# Editing a minibinder against a carboxymuconolactone decarboxylase family protein

An arginine stands on one helix of this target, beside a greasy patch of methionine and isoleucine. It offers a binder both a hydrocarbon stem to lean against and a charged tip that donates hydrogen bonds. The target is a carboxymuconolactone decarboxylase family protein from unclassified Sorangiineae, possibly a single domain of it, and the binder is a 66-residue minibinder.

Target sequence: MPIQTGFVVHTAETAPEGSRPFLVGAKEQFGFVPAPMAKMASSPTVLESFLSNLPIFEKSSLSPIEREVVVMAVSVYNGCHYCVPMHTAILKRMDAPEDLINALRDGTRIGNPKLQALAEFTRRVLETRGHTGETALGAFFDAGFNQQSALDVVLGVSVFTLTTYAIRMTDAKLDPAFEAFKWTPVSGR

Starting binder: MKTLKELIDIFIKQYPQIAFIYFINKPKTDKEIKKVVKSVKKNRDLFLQFDDDDSKEFYELAFNSD

Computed backbone of the complex, before any changes:
């Protein structure tokens, strides 16, 4: 019975030329190529796009914890089996409250009202494909955010829809470093 | 005056996603700190995008280290 494989798991040696510098850099830095990069490497432009836009998102008006709320909301909404564990590890490194981490992973109500409003607005952007409406915008602004924050959420949605789609489509396997935070998408996502 | 390790820890708190990709682990030993410095030097243009006062101080120390 033939075994069929999906997308190639690239090394620096097998990857298209445009992807090789990114994979060489990752291997030098970590001693291995993270599974998402190994899978995305079939497209040098996908790799470049993600790695170029991530620092731009980190310069946004959102605080470090607020950025992770956006990323987790996107990751859970899109059902990304790799992203949720990876960003769980990031949140733990930040000493984020366990109840916040659990609420984000489970898609349940966040106790902090401002962070709950941020997660709700991020979901609204995803659900409506940007047509959030005045009521949702008003609630977001009432929670202490502004027009810049709203657009920075759109930036986060853009960056992390790219990664969550790429990881899910290629079935990038969870690296051992994140196995402790393994997460299974809800059925049908 | 903040030490290099203290400035790295501040950067990790401020930019946790970039720090995760380019540092991976919170450095504890001098060897691990030197690895972070090497990463910053190698990716100079990326790190210079973060221009708050603590990040500038971090880069000044990193760029002047061997």
């Amino acid at each position: 019975m033939p075994i069929q494989t999906g997308f190639v798991v690239h090394t620096a040696e097998t990857a298209p030329e445009g992807s090789r510098p990114f994979l060489v850099g990752a291997k030098e830095q970590f001693g291995f190529v993270p599974a998402p990069m190994a899978k995305m490497a079939s497209s040098p432009t996908v790799l470049e796009s993600f790695l170029s836009n991530l620092p731009i998102f980190e310069k946004s008006s959102l605080s470090p914890i607020e950025r992770e709320v956006v990323v987790m909301a996107v990751s859970v909404y899109n059902g990304c089996h790799y992203c949720v564990p990876m960003h769980t590890a990031i949140l733990k490194r930040m000493d984020a409250p366990e109840d916040l981490i659990n609420a984000l992973r489970d898609g349940t109500r966040i106790g902090n009202p401002k962070l709950q409003a941020l997660a709700e607005f991020t979901r609204r952007v995803l659900e409506t494909r940007g047509h959030t409406g005045e009521t949702a915008l008003g609630a977001f602004f009432d929670a202490g955010f502004n027009q810049q924050s709203a657009l920075d959420v759109v930036l986060g949605v853009s960056v992390f829809t790219l990664t969550t789609y790429a990881i899910r489509m290629t079935d990038a396997k969870l690296d051992p470093a994140f196995e402790a935070f393994k997460w299974t998408p809800v059925s049908g996502r | 005056m903040k030490t290099l390790k203290e400035l790295i820890d501040i950067f990790i708190k401020q930019y946790p996603q970039i720090a995760f990709i380019y540092f991976i682990n919170k450095p504890k030993t001098d060897k691990e700190i030197k690895k972070v410095v090497k990463s910053v030097k190698k990716n100079r243009d990326l790190f210079l995008q973060f221009d708050d006062d603590d990040s500038k101080e971090f880069y000044e120390l990193a760029f002047n280290s061997d």

The arginine is the target's Arg93. In the starting design, the binder's Phe20 lies against it, while the binder's Gln17 and Ile18 sit by the target's Glu58. Farther out, the binder's third helix meets the target's Glu28 and Gln29, and the binder's Phe50 covers the target's Pro55 and Lys59.

Every structure and outcome here comes from computation, and none from measurement. Each variant is made from the best design so far, called the working design, and is compared with it.

## 1. Tyrosine in place of Phe23

The variant with tyrosine in place of the binder's Phe23 is predicted to be a weaker binder than the working design.

Phe23, in a loop, only grazes the target's Gln29, whereas tyrosine rests against both Gln29 and Phe30. Nearby, however, the binder's Ile24 loses the target's Phe30, and its Ser39 loses a hydrogen bond to the target's Gln29. The added hydroxyl may win its place at its neighbours' expense, and new contacts elsewhere, including a salt bridge from the binder's Lys13 to the target's Asp95, do not appear to compensate. Phe23 stays.

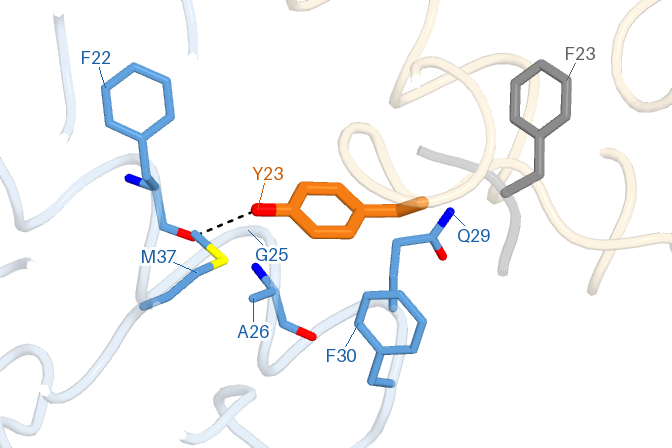
Tyrosine in place of the binder's Phe23, with the old side chain gray, the new one orange and the target's residues, including Gln29 and Phe30, blue. Here and below, any dashes link polar atoms that lie close in one sampled model; the text follows the consensus of the predictions, so the two can differ.

## 2. Phenylalanine in place of Tyr22

The binder is changed by putting phenylalanine in place of Tyr22. What follows for predicted binding is no net effect.

Tyr22, in the second helix, makes a hydrogen bond involving backbone with the target's Gln29. Phenylalanine lacks the hydroxyl and only brushes that residue, while the binder's Ile12 picks up contact with the target's Arg93. Either the bond is worth little or the new contact offsets it. The edit is not carried forward.

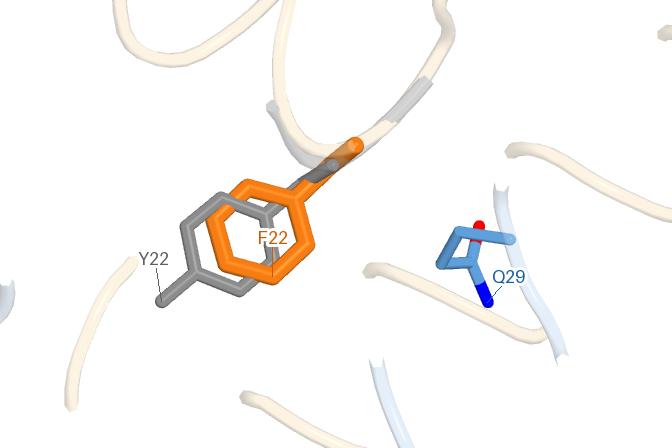
Phenylalanine in place of the binder's Tyr22, beside the target's Gln29.

## 3. Lysine in place of Tyr15

With lysine in place of Tyr15, the binder is expected to grip the target less well.

Both side chains lie against the target's Glu58 from the loop before the binder's second helix. Lysine might seem a natural partner for glutamate, but no salt bridge forms. The contacts do not explain the decline, though the aromatic ring may support the loop in a way a flexible chain cannot. The working design keeps Tyr15.

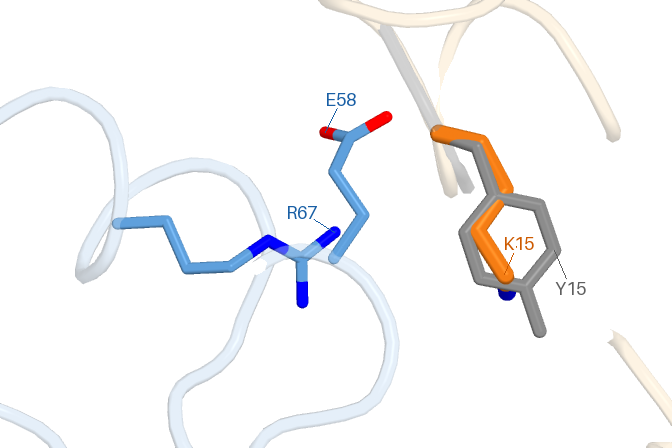
Lysine in place of the binder's Tyr15, with the target's Glu58 and Arg67.

## 4. Tryptophan in place of Phe20

In comparison to the working design, the binder carrying tryptophan in place of Phe20 shows a large loss of predicted affinity.

From the second helix, Phe20 nestles among the target's Met86, Ile90, Arg93 and Phe178. Tryptophan keeps Met86 and Phe178 and reaches Phe30, but gives up Ile90 and Arg93. The binder's Pro16, Gln17 and Ile18 also lose packing, against the target's Pro64, Glu68 and Leu54 respectively. The double ring probably fits this hollow poorly and shifts the whole helix. The edit is dropped.

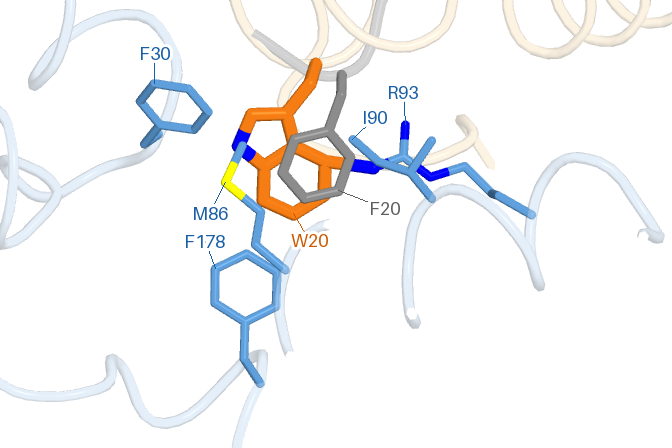
Tryptophan in place of the binder's Phe20, among the target's Phe30, Met86, Ile90, Arg93 and Phe178.

## 5. Asparagine in place of Phe50

The variant with asparagine in place of the binder's Phe50 loses much of its predicted affinity.

Phe50 sits in a loop and lays its ring over the target's Pro55 and Lys59, a natural match for the hydrocarbon parts of both. Asparagine is short and polar, and would be a poor cover for that surface. The variant cannot be placed reliably on the target, so this explanation rests on the old contacts alone. Phe50 is retained.

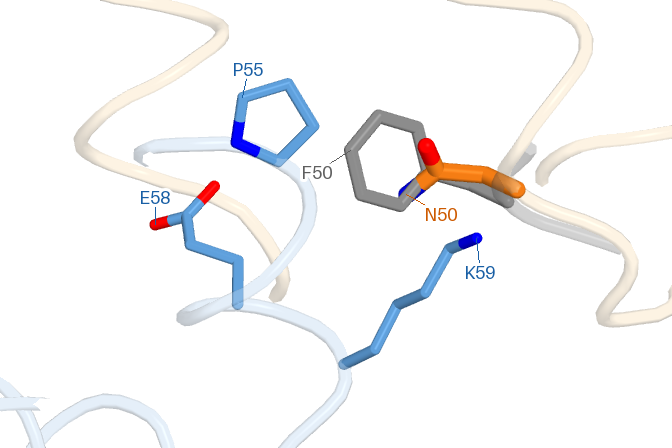
Asparagine in place of the binder's Phe50, with the target's Pro55, Glu58 and Lys59.

## 6. Edits at Ile18, Phe20 and Phe23

Should the binder take leucine in place of Ile18, alanine in place of Phe20 and leucine in place of Phe23, predicted recognition of the target deteriorates sharply.

Leu18 keeps the target's Pro55 and the backbone hydrogen bond with Glu58, but loses isoleucine's packing against Leu54 and Glu58. Ala20 hardly reaches the target's Met86 and Ile90, and leaves Arg93 and Phe178 altogether. Leu23 is as marginal as the residue it replaces. The emptied hollow at position 20 is a plausible cause, but simultaneous edits prevent a firm assignment. None is kept.

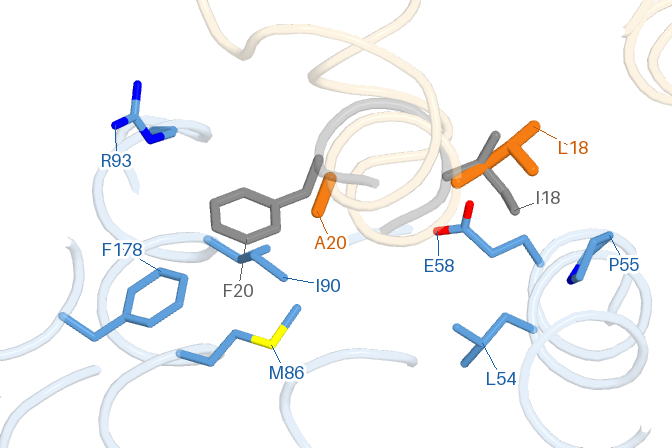
Alanine in place of the binder's Phe20 and leucine in place of its Ile18, with target residues including Leu54, Pro55, Met86 and Ile90.

## 7. Methionine in place of Gln17

The variant with methionine in place of the binder's Gln17 is predicted to be a stronger binder than the working design.

Gln17, near the start of the second helix, touches the target's Leu54, Glu58, Glu68 and His87 and hydrogen-bonds to Glu68. Methionine gives up that bond and the Leu54 contact, but keeps the backbone bond with Glu58 and adds the target's Phe57, Arg67, Val71 and Phe160. The binder's Ala19 also gains a backbone hydrogen bond with the target's Arg93.

The pocket mixes charged and nonpolar walls, and a flexible chain reaching the nonpolar ones seems to be worth more than the lost bond. This variant becomes the working design.

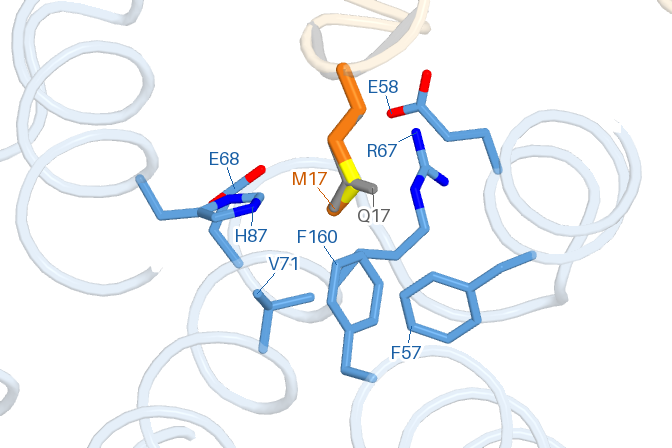
Methionine in place of the binder's Gln17, among the target's Phe57, Glu58, Arg67, Glu68, Val71, His87 and Phe160.

## 8. Glutamine in place of Ser39

The binder is changed by putting glutamine in place of Ser39. Predicted binding comes out much the same.

Ser39, in the third helix, hydrogen-bonds to the target's Gln29. The longer glutamine keeps a hydrogen bond and also lies against that residue. Elsewhere, the binder's Phe23 gains a backbone bond with the target's Gln29, while its Ala19 loses the one with the target's Arg93. These changes may simply balance, and the working design keeps serine.

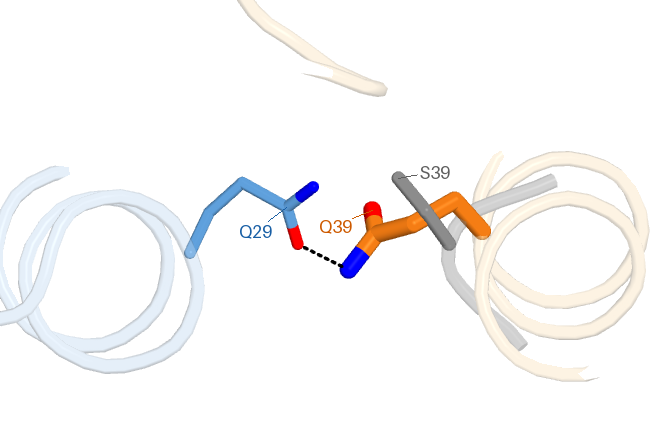
Glutamine in place of the binder's Ser39, next to the target's Gln29.

## 9. Lysine in place of Met17

With lysine in place of Met17, the modelled binder grips the target about the same.

Like methionine, lysine runs a long chain past the target's Phe57, His87 and Phe160. It misses Val71, but its charged end forms salt bridges with the target's Glu58 and Glu68. That charge also lies near the target's positive Arg67, and the binder loses backbone hydrogen bonds at Ile18 and Ala19. The pocket appears to accept either long side chain, with the benefits of charge offset by its costs. Met17 remains.

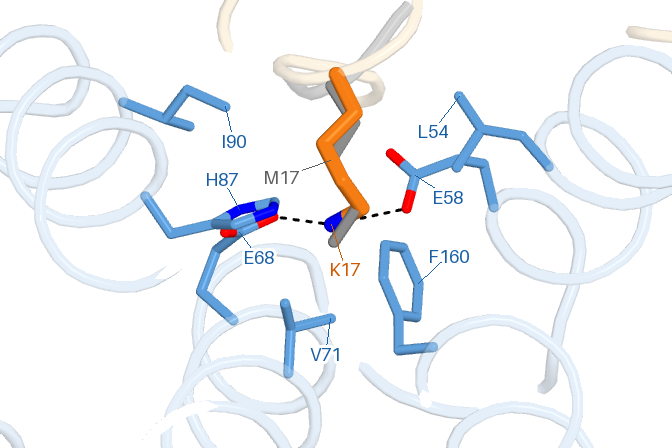
Lysine in place of the binder's Met17, with target residues including Glu58, Glu68, His87 and Phe160.

## 10. Edits at Tyr15, Asn25 and Phe50

In comparison to the working design, the binder carrying methionine in place of Tyr15, glutamine in place of Asn25 and leucine in place of Phe50 shows a steep fall in computed affinity.

All are loop positions. Beforehand, Tyr15 rests on the target's Glu58, Asn25 skims Arg93, and Phe50 covers Pro55, Glu58 and Lys59. No trustworthy arrangement of the new complex emerges. Removing either aromatic ring was unfavourable earlier, so both are suspects, but their shares cannot be separated. The edits are discarded.

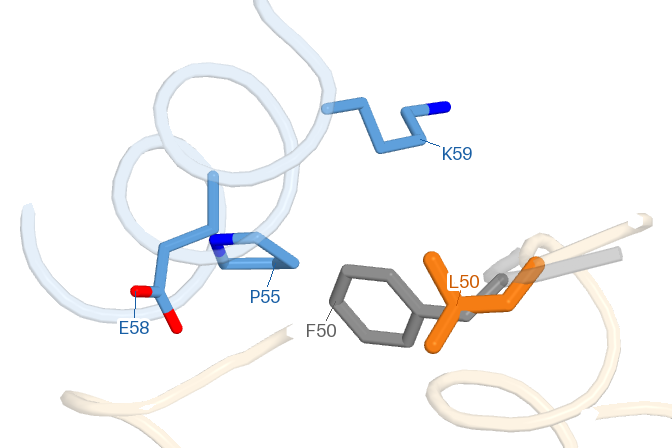
Leucine in place of the binder's Phe50, with the variant laid onto the earlier design's pose beside the target's Pro55, Glu58 and Lys59.

## 11. Glutamate in place of Lys42

The variant with glutamate in place of the binder's Lys42 keeps its predicted affinity.

Lys42, in the third helix, forms a salt bridge with the target's Glu28, so the edit puts like charges close together. However, the binder's Lys38, one turn away, now bridges to Glu28 instead. That substitute probably cushions the reversal, a reminder to inspect the neighbours before calling any salt bridge essential. The working design is unchanged.

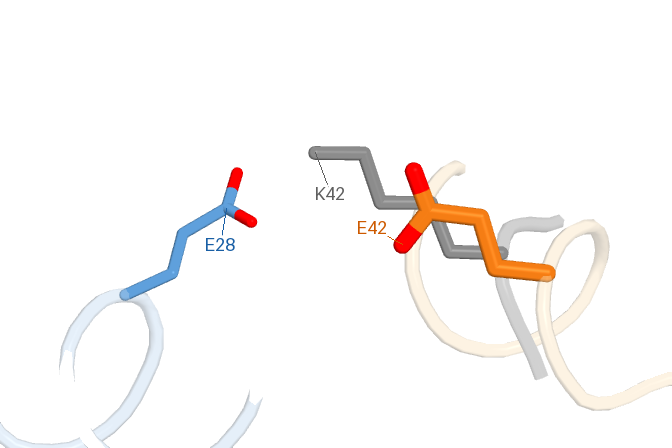
Glutamate in place of the binder's Lys42, near the target's Glu28.

## 12. Edits at Lys13, Gln14 and Pro16

Should the binder take leucine in place of Lys13, asparagine in place of Gln14 and valine in place of Pro16, recognition of the target is expected to become far poorer.

These residues span the turn from the first helix into the second. Lys13 only just reaches the target's Pro64, Gln14 makes a backbone hydrogen bond with Arg67, and Pro16 fits against Pro64 and Met94. The variant's position on the target is too uncertain for new contacts to be read. Proline suits the start of a helix, so losing it could disturb the turn, but no edit is tested alone. All are set aside.

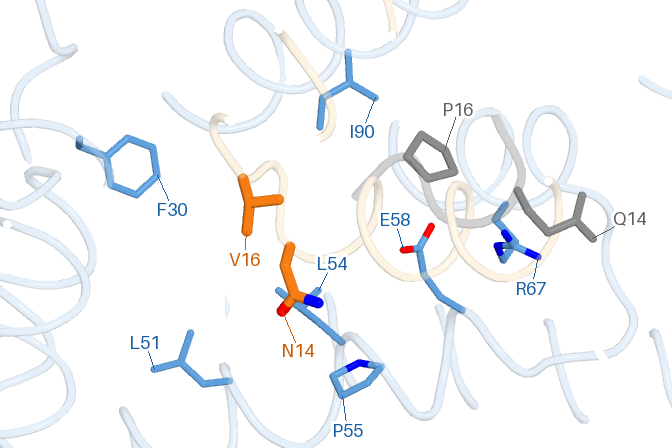
Valine in place of the binder's Pro16 and asparagine in place of its Gln14, with the variant laid onto the earlier design's pose and target residues including Glu58, Arg67 and Ile90.

## 13. Phenylalanine in place of Ile24

The variant with phenylalanine in place of the binder's Ile24 is a stronger binder than the working design, according to the prediction.

Ile24, in the loop after the second helix, touches the target's Gln29 and Phe30. Phenylalanine leaves Gln29 and joins a cluster of target rings: Phe30, Phe32 and Phe178. The backbone hydrogen bond with the target's Arg93 survives. A larger nonpolar ring probably fills this aromatic corner more fully, and Phe24 joins Met17 in the working design.

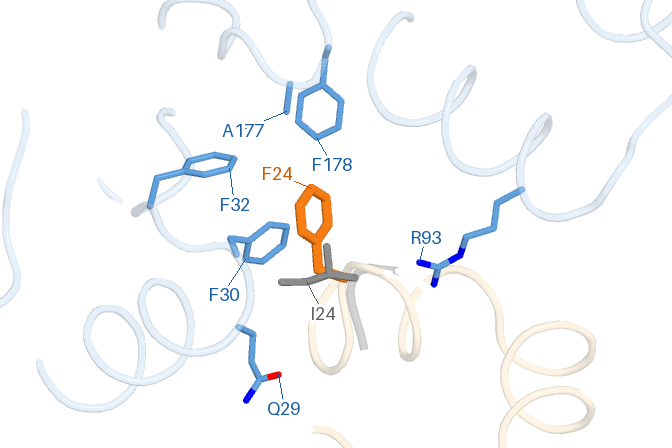
Phenylalanine in place of the binder's Ile24, with target residues including Phe30, Phe32, Arg93 and Phe178.

## 14. Edits at Tyr22, Lys26 and Ser39

The binder is changed by putting histidine in place of Tyr22, tyrosine in place of Lys26 and glutamine in place of Ser39. What follows for predicted binding is enhancement.

Position 22 makes only glancing contact before and after. In the loop, Lys26 scarcely meets the target's Arg93, whereas Tyr26 lies against it, and an aromatic ring suits arginine better than another positive charge does. Gln39 packs and hydrogen-bonds with the target's Gln29, which serine by now only skims. The binder's Ile21 also gains the target's Phe30 and its Phe23 a backbone bond with the target's Arg93, though its Leu46 loses the target's Pro55.

Gln39 alone was neutral in an earlier design, which makes Tyr26 a tempting explanation, but the credit belongs to the set. All three edits are carried forward.

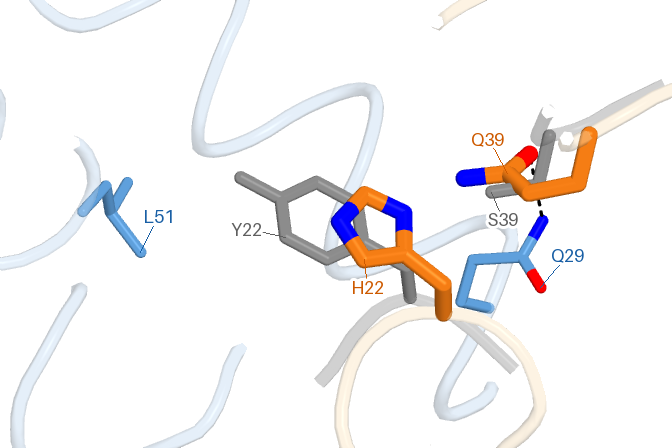
Glutamine in place of the binder's Ser39 and histidine in place of its Tyr22, with the target's Gln29 and Leu51.

## 15. Histidine in place of Phe24

With histidine in place of Phe24, the binder is predicted to grip the target far worse.

Histidine still touches the target's Phe30, but loses Phe178 and the backbone hydrogen bond with Arg93. The binder's Ala19 and Phe23 lose their backbone bonds with that arginine too, and its Ile21 leaves the target's Phe30. Only the contact between the binder's Leu46 and the target's Pro55 returns. Being aromatic seems insufficient here: a smaller, polar ring probably anchors the loop poorly. Phe24 stays.

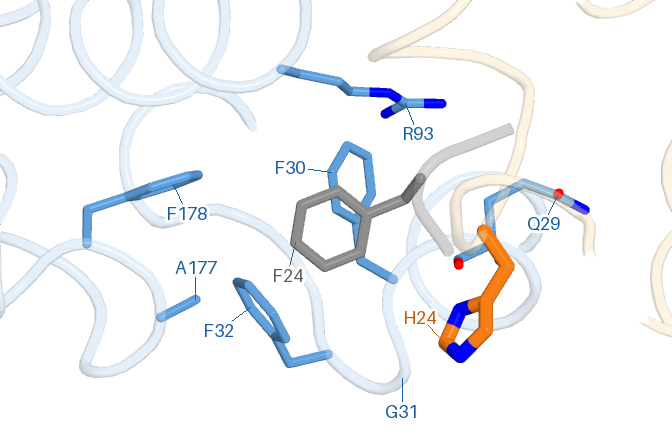
Histidine in place of the binder's Phe24, with target residues including Phe30, Phe32, Arg93 and Phe178.

## What this target asks of a binder

The best design is variant 14, carrying Met17, His22, Phe24, Tyr26 and Gln39. It is predicted to bind far better than the starting design, and its interface is modelled with confidence.

Final binder: MKTLKELIDIFIKQYPMIAFIHFFNYPKTDKEIKKVVKQVKKNRDLFLQFDDDDSKEFYELAFNSD

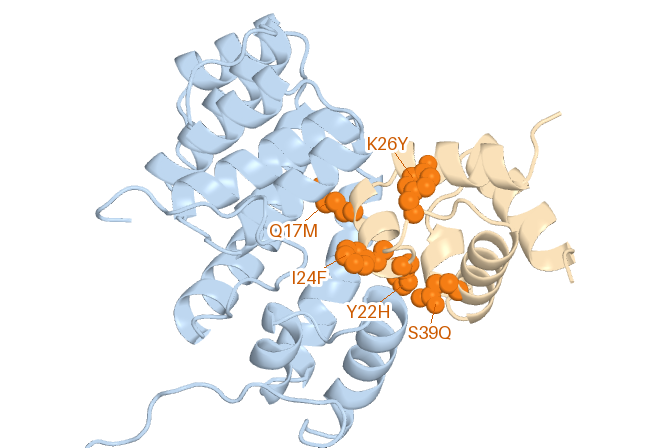
The whole final complex, with the target pale blue, the binder pale orange and the side chains that differ from the start as orange spheres.

The predictions favor an interface carried by the binder's second helix and the loop after it. Position 17 suits a long, flexible side chain, methionine or lysine, reaching the target's Phe57 and Phe160. Position 20 suits phenylalanine against the target's Met86, Ile90 and Arg93, and position 24 a large nonpolar ring against the target's Phe30 and Phe178. The best design also surrounds the target's Arg93 with backbone hydrogen bonds and with Tyr26, whose separate value is untested.

Beyond this core, the predictions favor keeping the binder's Phe50 over the target's Pro55 and its Tyr15 beside the target's Glu58. Binder positions 22, 39 and 42 tolerate the changes tried there.

They argue against tryptophan at binder position 20, histidine at 24, asparagine at 50, lysine at 15 and tyrosine at 23. They also urge caution about shrinking the binder's Phe20 or remodelling the turn around its Pro16, although those changes appear only in combination with others.